# Antibody Fv variants against an Actinomycetes peptidase

The target is a peptidase from an Actinomycetes bacterium. The binding site spans helices, strands and loops, and mixes hydrophobic side chains with polar and charged ones.

Target sequence: MVLHISAQFVAEIWDEAEAAHPDEACGVIAGAIGTDSPTRHIPMVNAAHSPTFYEFESGDLLRLYREFDDRDEEPVVIYHSHTSTEAHPSRTDIAYASEPGAHYVLVSTREEIASRSEFRSFRIIDGVVTEEEVVIT

Starting Fv: VH: EVQLVESGGGLVQPGGSLRLSCAASGFTFNSLYMNWVRQAPGKGLEWVSWIRGDGELTYYADSVKGRFTISRDNAKNSLSLQMNSLRDEDTAVYYCARVKFFIFVLYIDVWGQGTTVTVSS VL: DIQMTQSPSSVSASVGDRVTITCRASQGISRFVAWYQQKPGKAPKFLIYAASRLLSGVPSRFSGSGSGTDFTLTISSLQPEDFATYYCLQAFEDPRTFGGGTKVEIK

Every structure here is computed, and every binding outcome is inferred from those structures rather than measured. Numbering is sequential along each chain and follows no antibody scheme. Binder residues are marked VH or VL, and unmarked residues belong to the target.

In the starting model, CDR-H1 lies against target Arg91, Thr92, Ala95 and Tyr96. CDR-H3 runs past Ser98 into a hydrophobic patch around Val28 and Phe56, while VL covers the helix bearing Leu61, Tyr65 and Asp69. Each mutant is made from and compared with the reference, the best design so far, which is initially the starting Fv.

## VH F101P/F104L with VL F32I

VH Phe101 rests on Tyr96 and hydrogen-bonds through its backbone to Ser98. VH Phe104 sits among Val28, Phe56, Leu61, Leu64 and Ile78, and VL Phe32 contacts Leu61 and Tyr65. With proline, leucine and isoleucine in their respective places, the Fv is predicted to bind far less strongly.

The model yields no reliable pose. Proline restricts the backbone and lacks an amide hydrogen, so it may disturb CDR-H3, but the three effects cannot be separated. The reference stays.

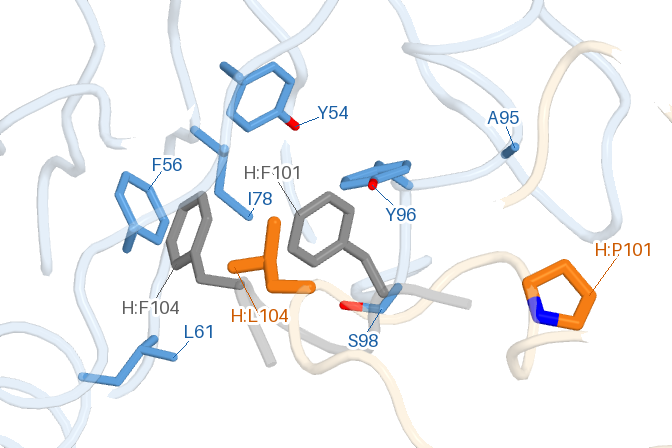
VH F101P/F104L near target Phe56, Leu61, Tyr96 and Ser98, with old side chains gray, new ones orange and target residues blue. The close-ups each come from a single predicted structure, whose polar contacts are dashed; the text goes by what most predictions agree on, which may be fewer bonds.

## VH F102K/F104L

Lysine replaces VH Phe102, which lies against Ser98, and leucine replaces VH Phe104 in the hydrophobic patch. According to the prediction, this mutant binds worse than the reference.

Its placement is too uncertain to read contacts from. Either the lost aromatic surface or the added charge could be responsible, and the pair is dropped.

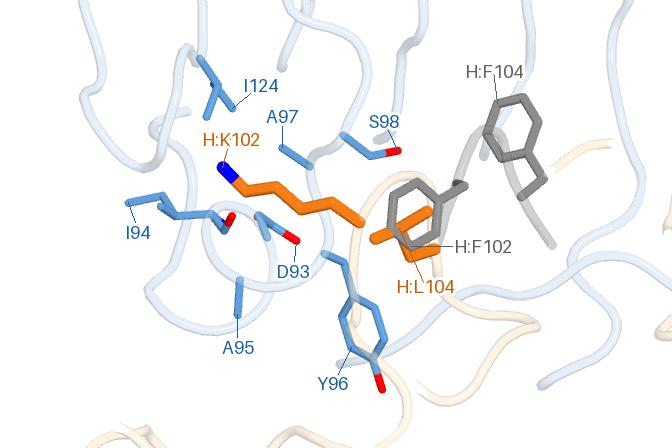
VH F102K/F104L laid onto the reference pose, with target Ala95, Tyr96, Ala97 and Ser98.

## VH I103F

VH Ile103 touches Tyr65 and Glu99, and its backbone hydrogen-bonds to Tyr65 and Ser98. Predicted affinity for the I103F mutant goes down.

No dependable pose emerges, so it is only an inference that the larger ring fits poorly where the loop backbone meets the target. Isoleucine stays.

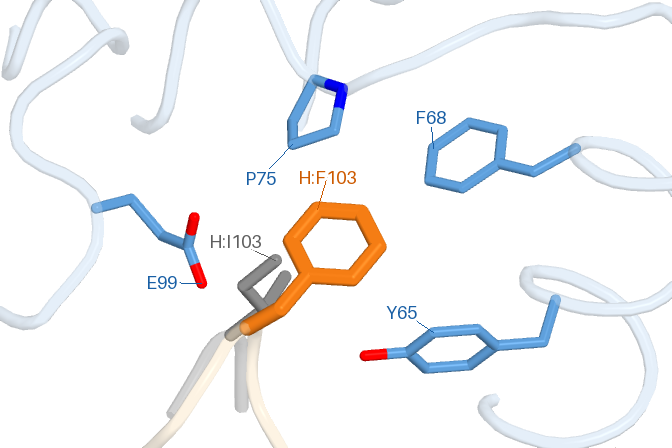
VH I103F beside target Tyr65, Phe68, Pro75 and Glu99.

## VH N30D

VH Asn30, in CDR-H1, makes no consistent contact with the target. For N30D, the computed call is better.

The aspartate forms a salt bridge with Arg91, which probably explains the gain, since the edit adds charge with little change in shape. Elsewhere, VH Val105 meets Tyr65, while VH Ile103 loses its bond to Ser98 and VL Phe92 leaves Ser58. This mutant becomes the reference.

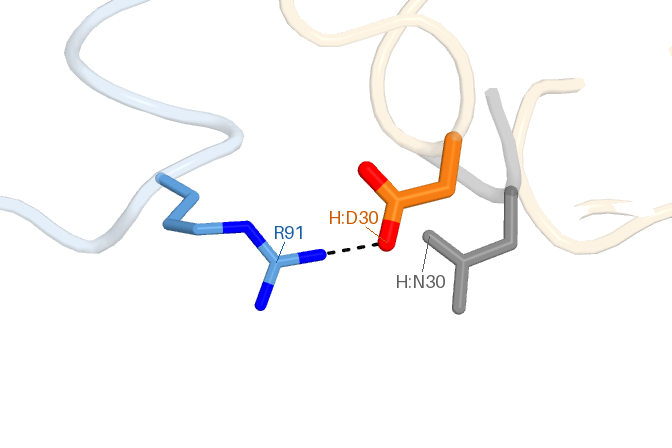
VH N30D with target Arg91.

## VL F92W

VL Phe92, in CDR-L3, leans on Leu62. If it becomes tryptophan, the Fv is expected to bind less strongly.

The indole reaches both Ser58 and Leu62, but VH Tyr33 loses its hydrogen bond to Glu55 and VH Phe104 loses touch with Pro75. The extra bulk may shift the Fv at the expense of its VH contacts. The edit is not kept.

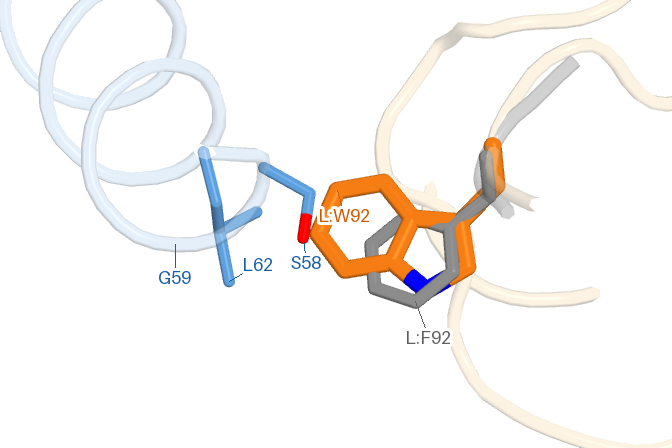
VL F92W next to target Ser58, Gly59 and Leu62.

## VH L32Q with VL R31G/F32H

VH Leu32 contacts Ala95 and Tyr96. VL Arg31 lies along Tyr65 and pairs with Asp69, and VL Phe32 covers Leu61, Leu62 and Tyr65. With glutamine, glycine and histidine at these positions, predicted binding is far worse than for the reference.

The complex cannot be modelled with confidence. Glycine cannot make the salt bridge, and the other edits put polar groups at largely hydrophobic contacts, so all three may contribute. None is retained.

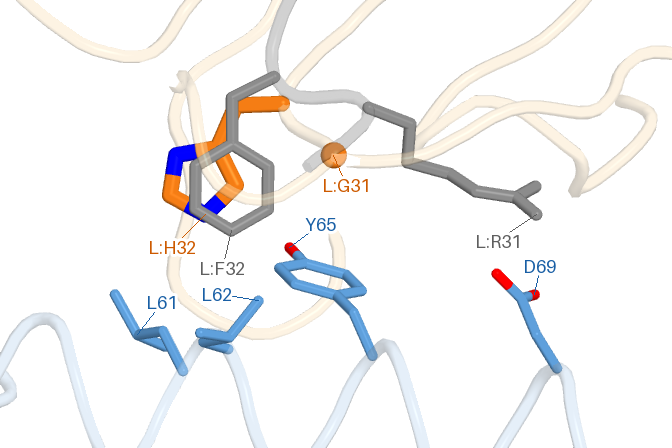
VL R31G/F32H facing target Leu61, Leu62, Tyr65 and Asp69.

## VH S31T/F101T

VH Ser31 hydrogen-bonds to Thr92, and the ring of VH Phe101 rests on Tyr96. With threonine at both positions, predicted affinity stays about the same.

VH Thr31 still touches Thr92 but no longer hydrogen-bonds to it. VH Thr101 trades ring packing for a hydrogen bond to the Tyr96 backbone. Both keep their own backbone bonds to the target, which may explain the tolerance. The reference is unchanged.

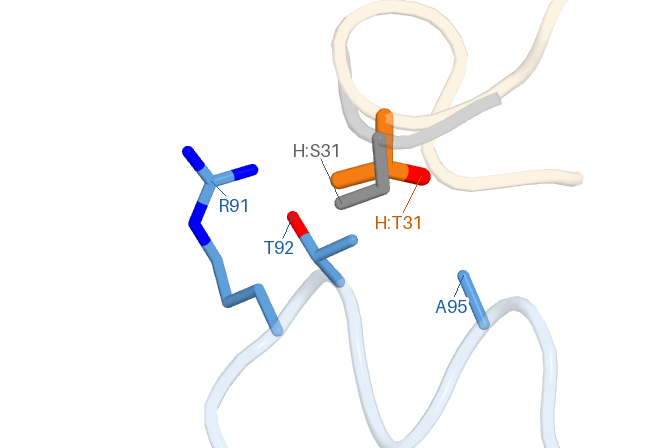
VH S31T near target Arg91, Thr92 and Ala95.

## VH F101M

VH Phe101, with its ring on Tyr96 and its backbone bonded to Ser98, becomes methionine. The computed call is far better.

Methionine preserves both interactions, and VH Leu106 now also reaches Tyr96. A flexible hydrophobic chain may let CDR-H3 settle more closely around that tyrosine, though the modest contact change hardly explains so large a gain. This mutant is the new reference.

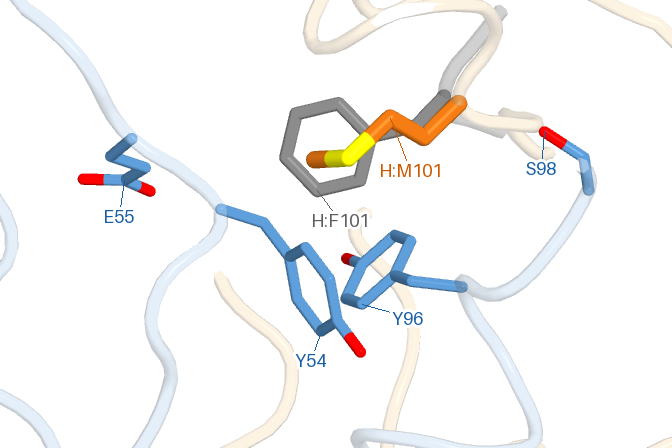
VH F101M among target Tyr54, Glu55, Tyr96 and Ser98.

## VH S31V

VH Ser31 both touches and hydrogen-bonds to Thr92. If it becomes valine, the Fv is predicted to bind about as strongly.

Valine keeps the Thr92 packing and the backbone bond to Tyr96, while VH Thr28 loses contact with Arg91. The serine hydroxyl appears dispensable. The reference remains as it is.

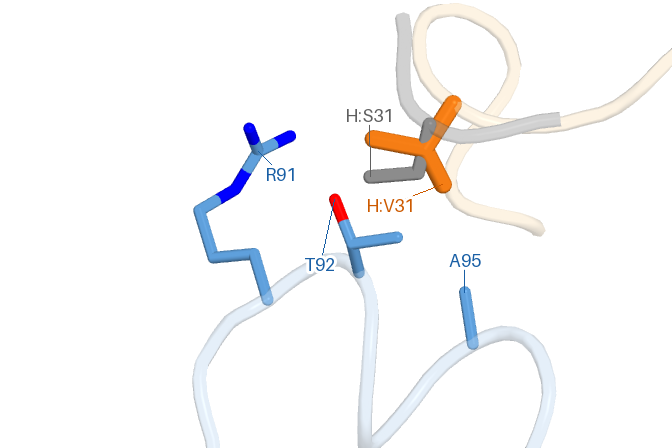
VH S31V alongside target Arg91, Thr92 and Ala95.

## VH F104L

VH Phe104 is surrounded by Val28, Phe56, Leu61, Leu64, Pro75 and Ile78. According to the prediction, the leucine mutant binds far worse than the reference.

Leucine misses Leu64 and Pro75, and VH Val105 comes off Tyr65. New contacts from VH Lys100 to Tyr96 and from VL Phe32 to Leu62 do not compensate. In this background, the smaller side chain seems to fill the patch less well, and the reference keeps phenylalanine.

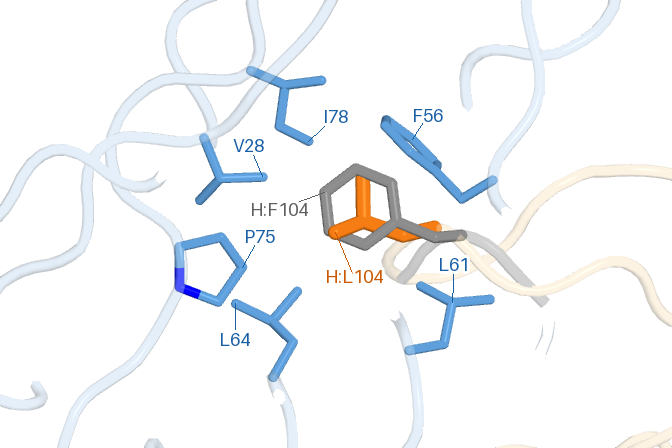
VH F104L among target Val28, Phe56, Leu61, Leu64, Pro75 and Ile78.

## VH S31V/Y33M with VL F92L

VH Ser31 hydrogen-bonds to Thr92, VH Tyr33 touches and hydrogen-bonds to Glu55, and VL Phe92 contacts Ser58 and Leu62. With valine, methionine and leucine in their places, predicted affinity goes up.

VH Val31 rests on Thr92, VH Met33 gives up Glu55 but retains a backbone bond to Tyr96, and VL Leu92 keeps both partners. Hydrogen bonds appear from the VH Phe102 backbone to Tyr65 and from VL Glu93 to Ser58, while VH Thr28 leaves Arg91 and VH Phe104 leaves Leu61. As S31V alone is neutral, the gain probably involves the other edits or the combination. All three are carried forward.

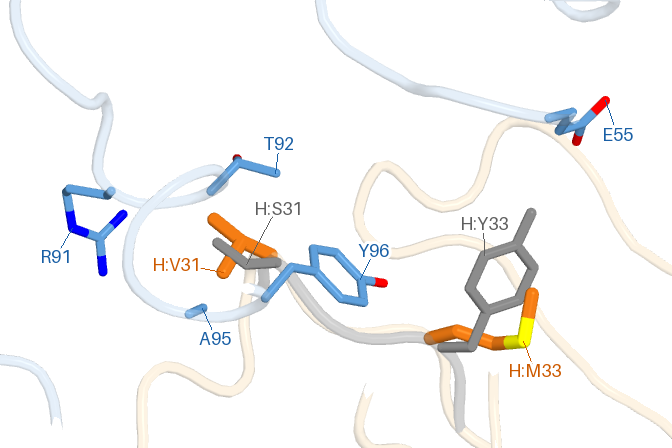
VH S31V/Y33M with target Glu55, Arg91, Thr92 and Tyr96.

## VH R52L with VL F32Y

VH Arg52, in CDR-H2, lies against Phe53, and VL Phe32 against Leu61 and Tyr65. For leucine and tyrosine at these positions, the computed call is far worse.

Both keep their partners, and the tyrosine adds a hydrogen bond to the Leu61 backbone. VH Lys100 and VH Met101 gain bonds to the target backbone from Ala95 to Ala97, but VH Phe102 and VH Val105 lose Tyr65. These contacts do not readily explain the drop. Burying a hydroxyl or removing a charge may be costly, and neither edit is kept.

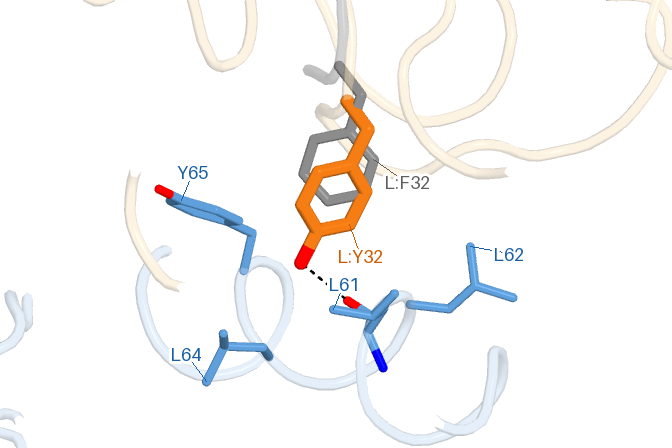
VL F32Y against target Leu61, Leu62, Leu64 and Tyr65.

## VH F104L with VL F32L

VH Phe104 now contacts Val28, Met44, Phe56, Leu64 and Ile78, while VL Phe32 touches Leu61 and Tyr65. If both become leucine, the Fv is expected to bind more strongly.

VH Leu104 keeps all those partners except Ile78, and VL Leu32 keeps both. VH Lys100 gains Tyr96 and a bond to the Ala97 backbone, and VH Met101 reaches Tyr54. The hydrogen bonds from VH Phe102 to Tyr65 and from VL Glu93 to Ser58 disappear.

The effect of F104L seems to depend on context: the smaller VL residue, the three previously adopted edits, or both may let the loop seat differently. This mutant becomes the reference.

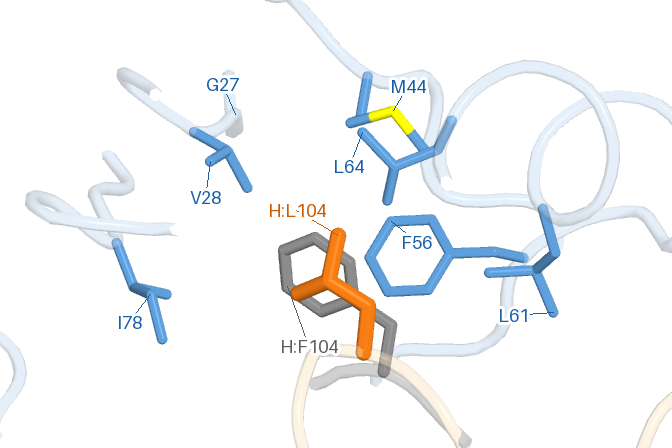
VH F104L amid target Val28, Met44, Phe56, Leu64 and Ile78.

## VH F102Y/I103F

VH Phe102 rests on Ser98. VH Ile103 contacts Tyr65, Pro75 and Glu99, with backbone bonds to Tyr65 and Glu99. The prediction has the F102Y/I103F mutant binding worse than the reference.

VH Tyr102 adds contact with Glu99. VH Phe103 reaches Ile78 and Ala102 but loses the Tyr65 packing and the Glu99 bond. VL Ser30 gains Tyr65 and Asp69, and VL Tyr49 meets Glu99, while VL Leu32 leaves Leu61. Since I103F is also unfavorable alone in the starting Fv, its bulk is the likelier cause. The pair is dropped.

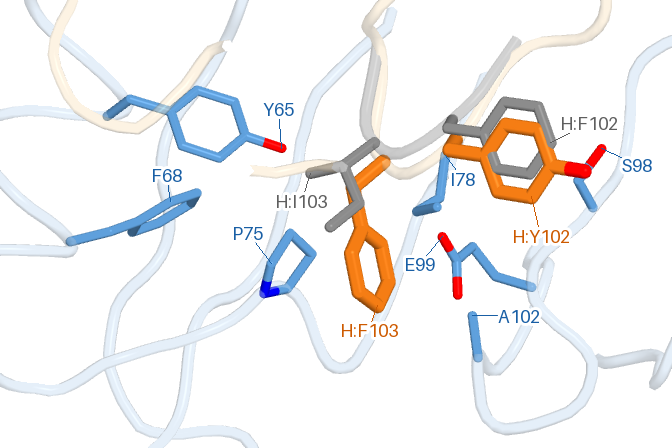
VH F102Y/I103F near target Tyr65, Pro75, Ile78, Ser98 and Glu99.

## VH N30D/S31V/Y33M/F101M/F104L with VL F32L/F92L

The best design of the series carries these seven edits. Its interface is modelled with confidence, and it is predicted to bind far better than the starting Fv.

Final Fv: VH: EVQLVESGGGLVQPGGSLRLSCAASGFTFDVLMMNWVRQAPGKGLEWVSWIRGDGELTYYADSVKGRFTISRDNAKNSLSLQMNSLRDEDTAVYYCARVKMFILVLYIDVWGQGTTVTVSS VL: DIQMTQSPSSVSASVGDRVTITCRASQGISRLVAWYQQKPGKAPKFLIYAASRLLSGVPSRFSGSGSGTDFTLTISSLQPEDFATYYCLQALEDPRTFGGGTKVEIK

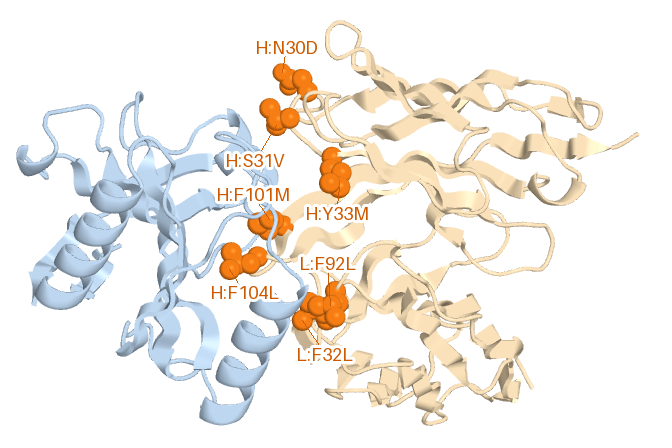
The whole final complex, with the target pale blue, the binder pale orange and side chains that differ from the start as orange spheres.

## What the predictions favor

The predictions favor a hydrophobic CDR-H3 anchored by backbone hydrogen bonds to Tyr65, Tyr96, Ser98 and Glu99. They prefer flexible methionine at VH 101, against Tyr54, Phe56 and Tyr96, and isoleucine over phenylalanine at VH 103. VH 104 supplies a hydrophobic side chain to the patch around Val28 and Phe56, with leucine favored only in the later background that includes VL Leu32.

Around this core, the favored design sets leucines at VL 32 and VL 92 against the target helix, and VH Leu32 against Ala95 and Tyr96. Complementary charges line the rim, with VH Asp30 opposite Arg91, VL Arg31 opposite Asp69 and VL Arg53 opposite Glu74. VH 31 tolerates serine, threonine or valine.

The models argue against extra bulk at VH 103 and VL 92, even when it reaches more of the target. Proline at VH 101, lysine at VH 102, glutamine at VH 32, isoleucine or polar rings at VL 32, and removal of VL Arg31 or VH Arg52 also warrant caution, although each is tested only alongside other edits.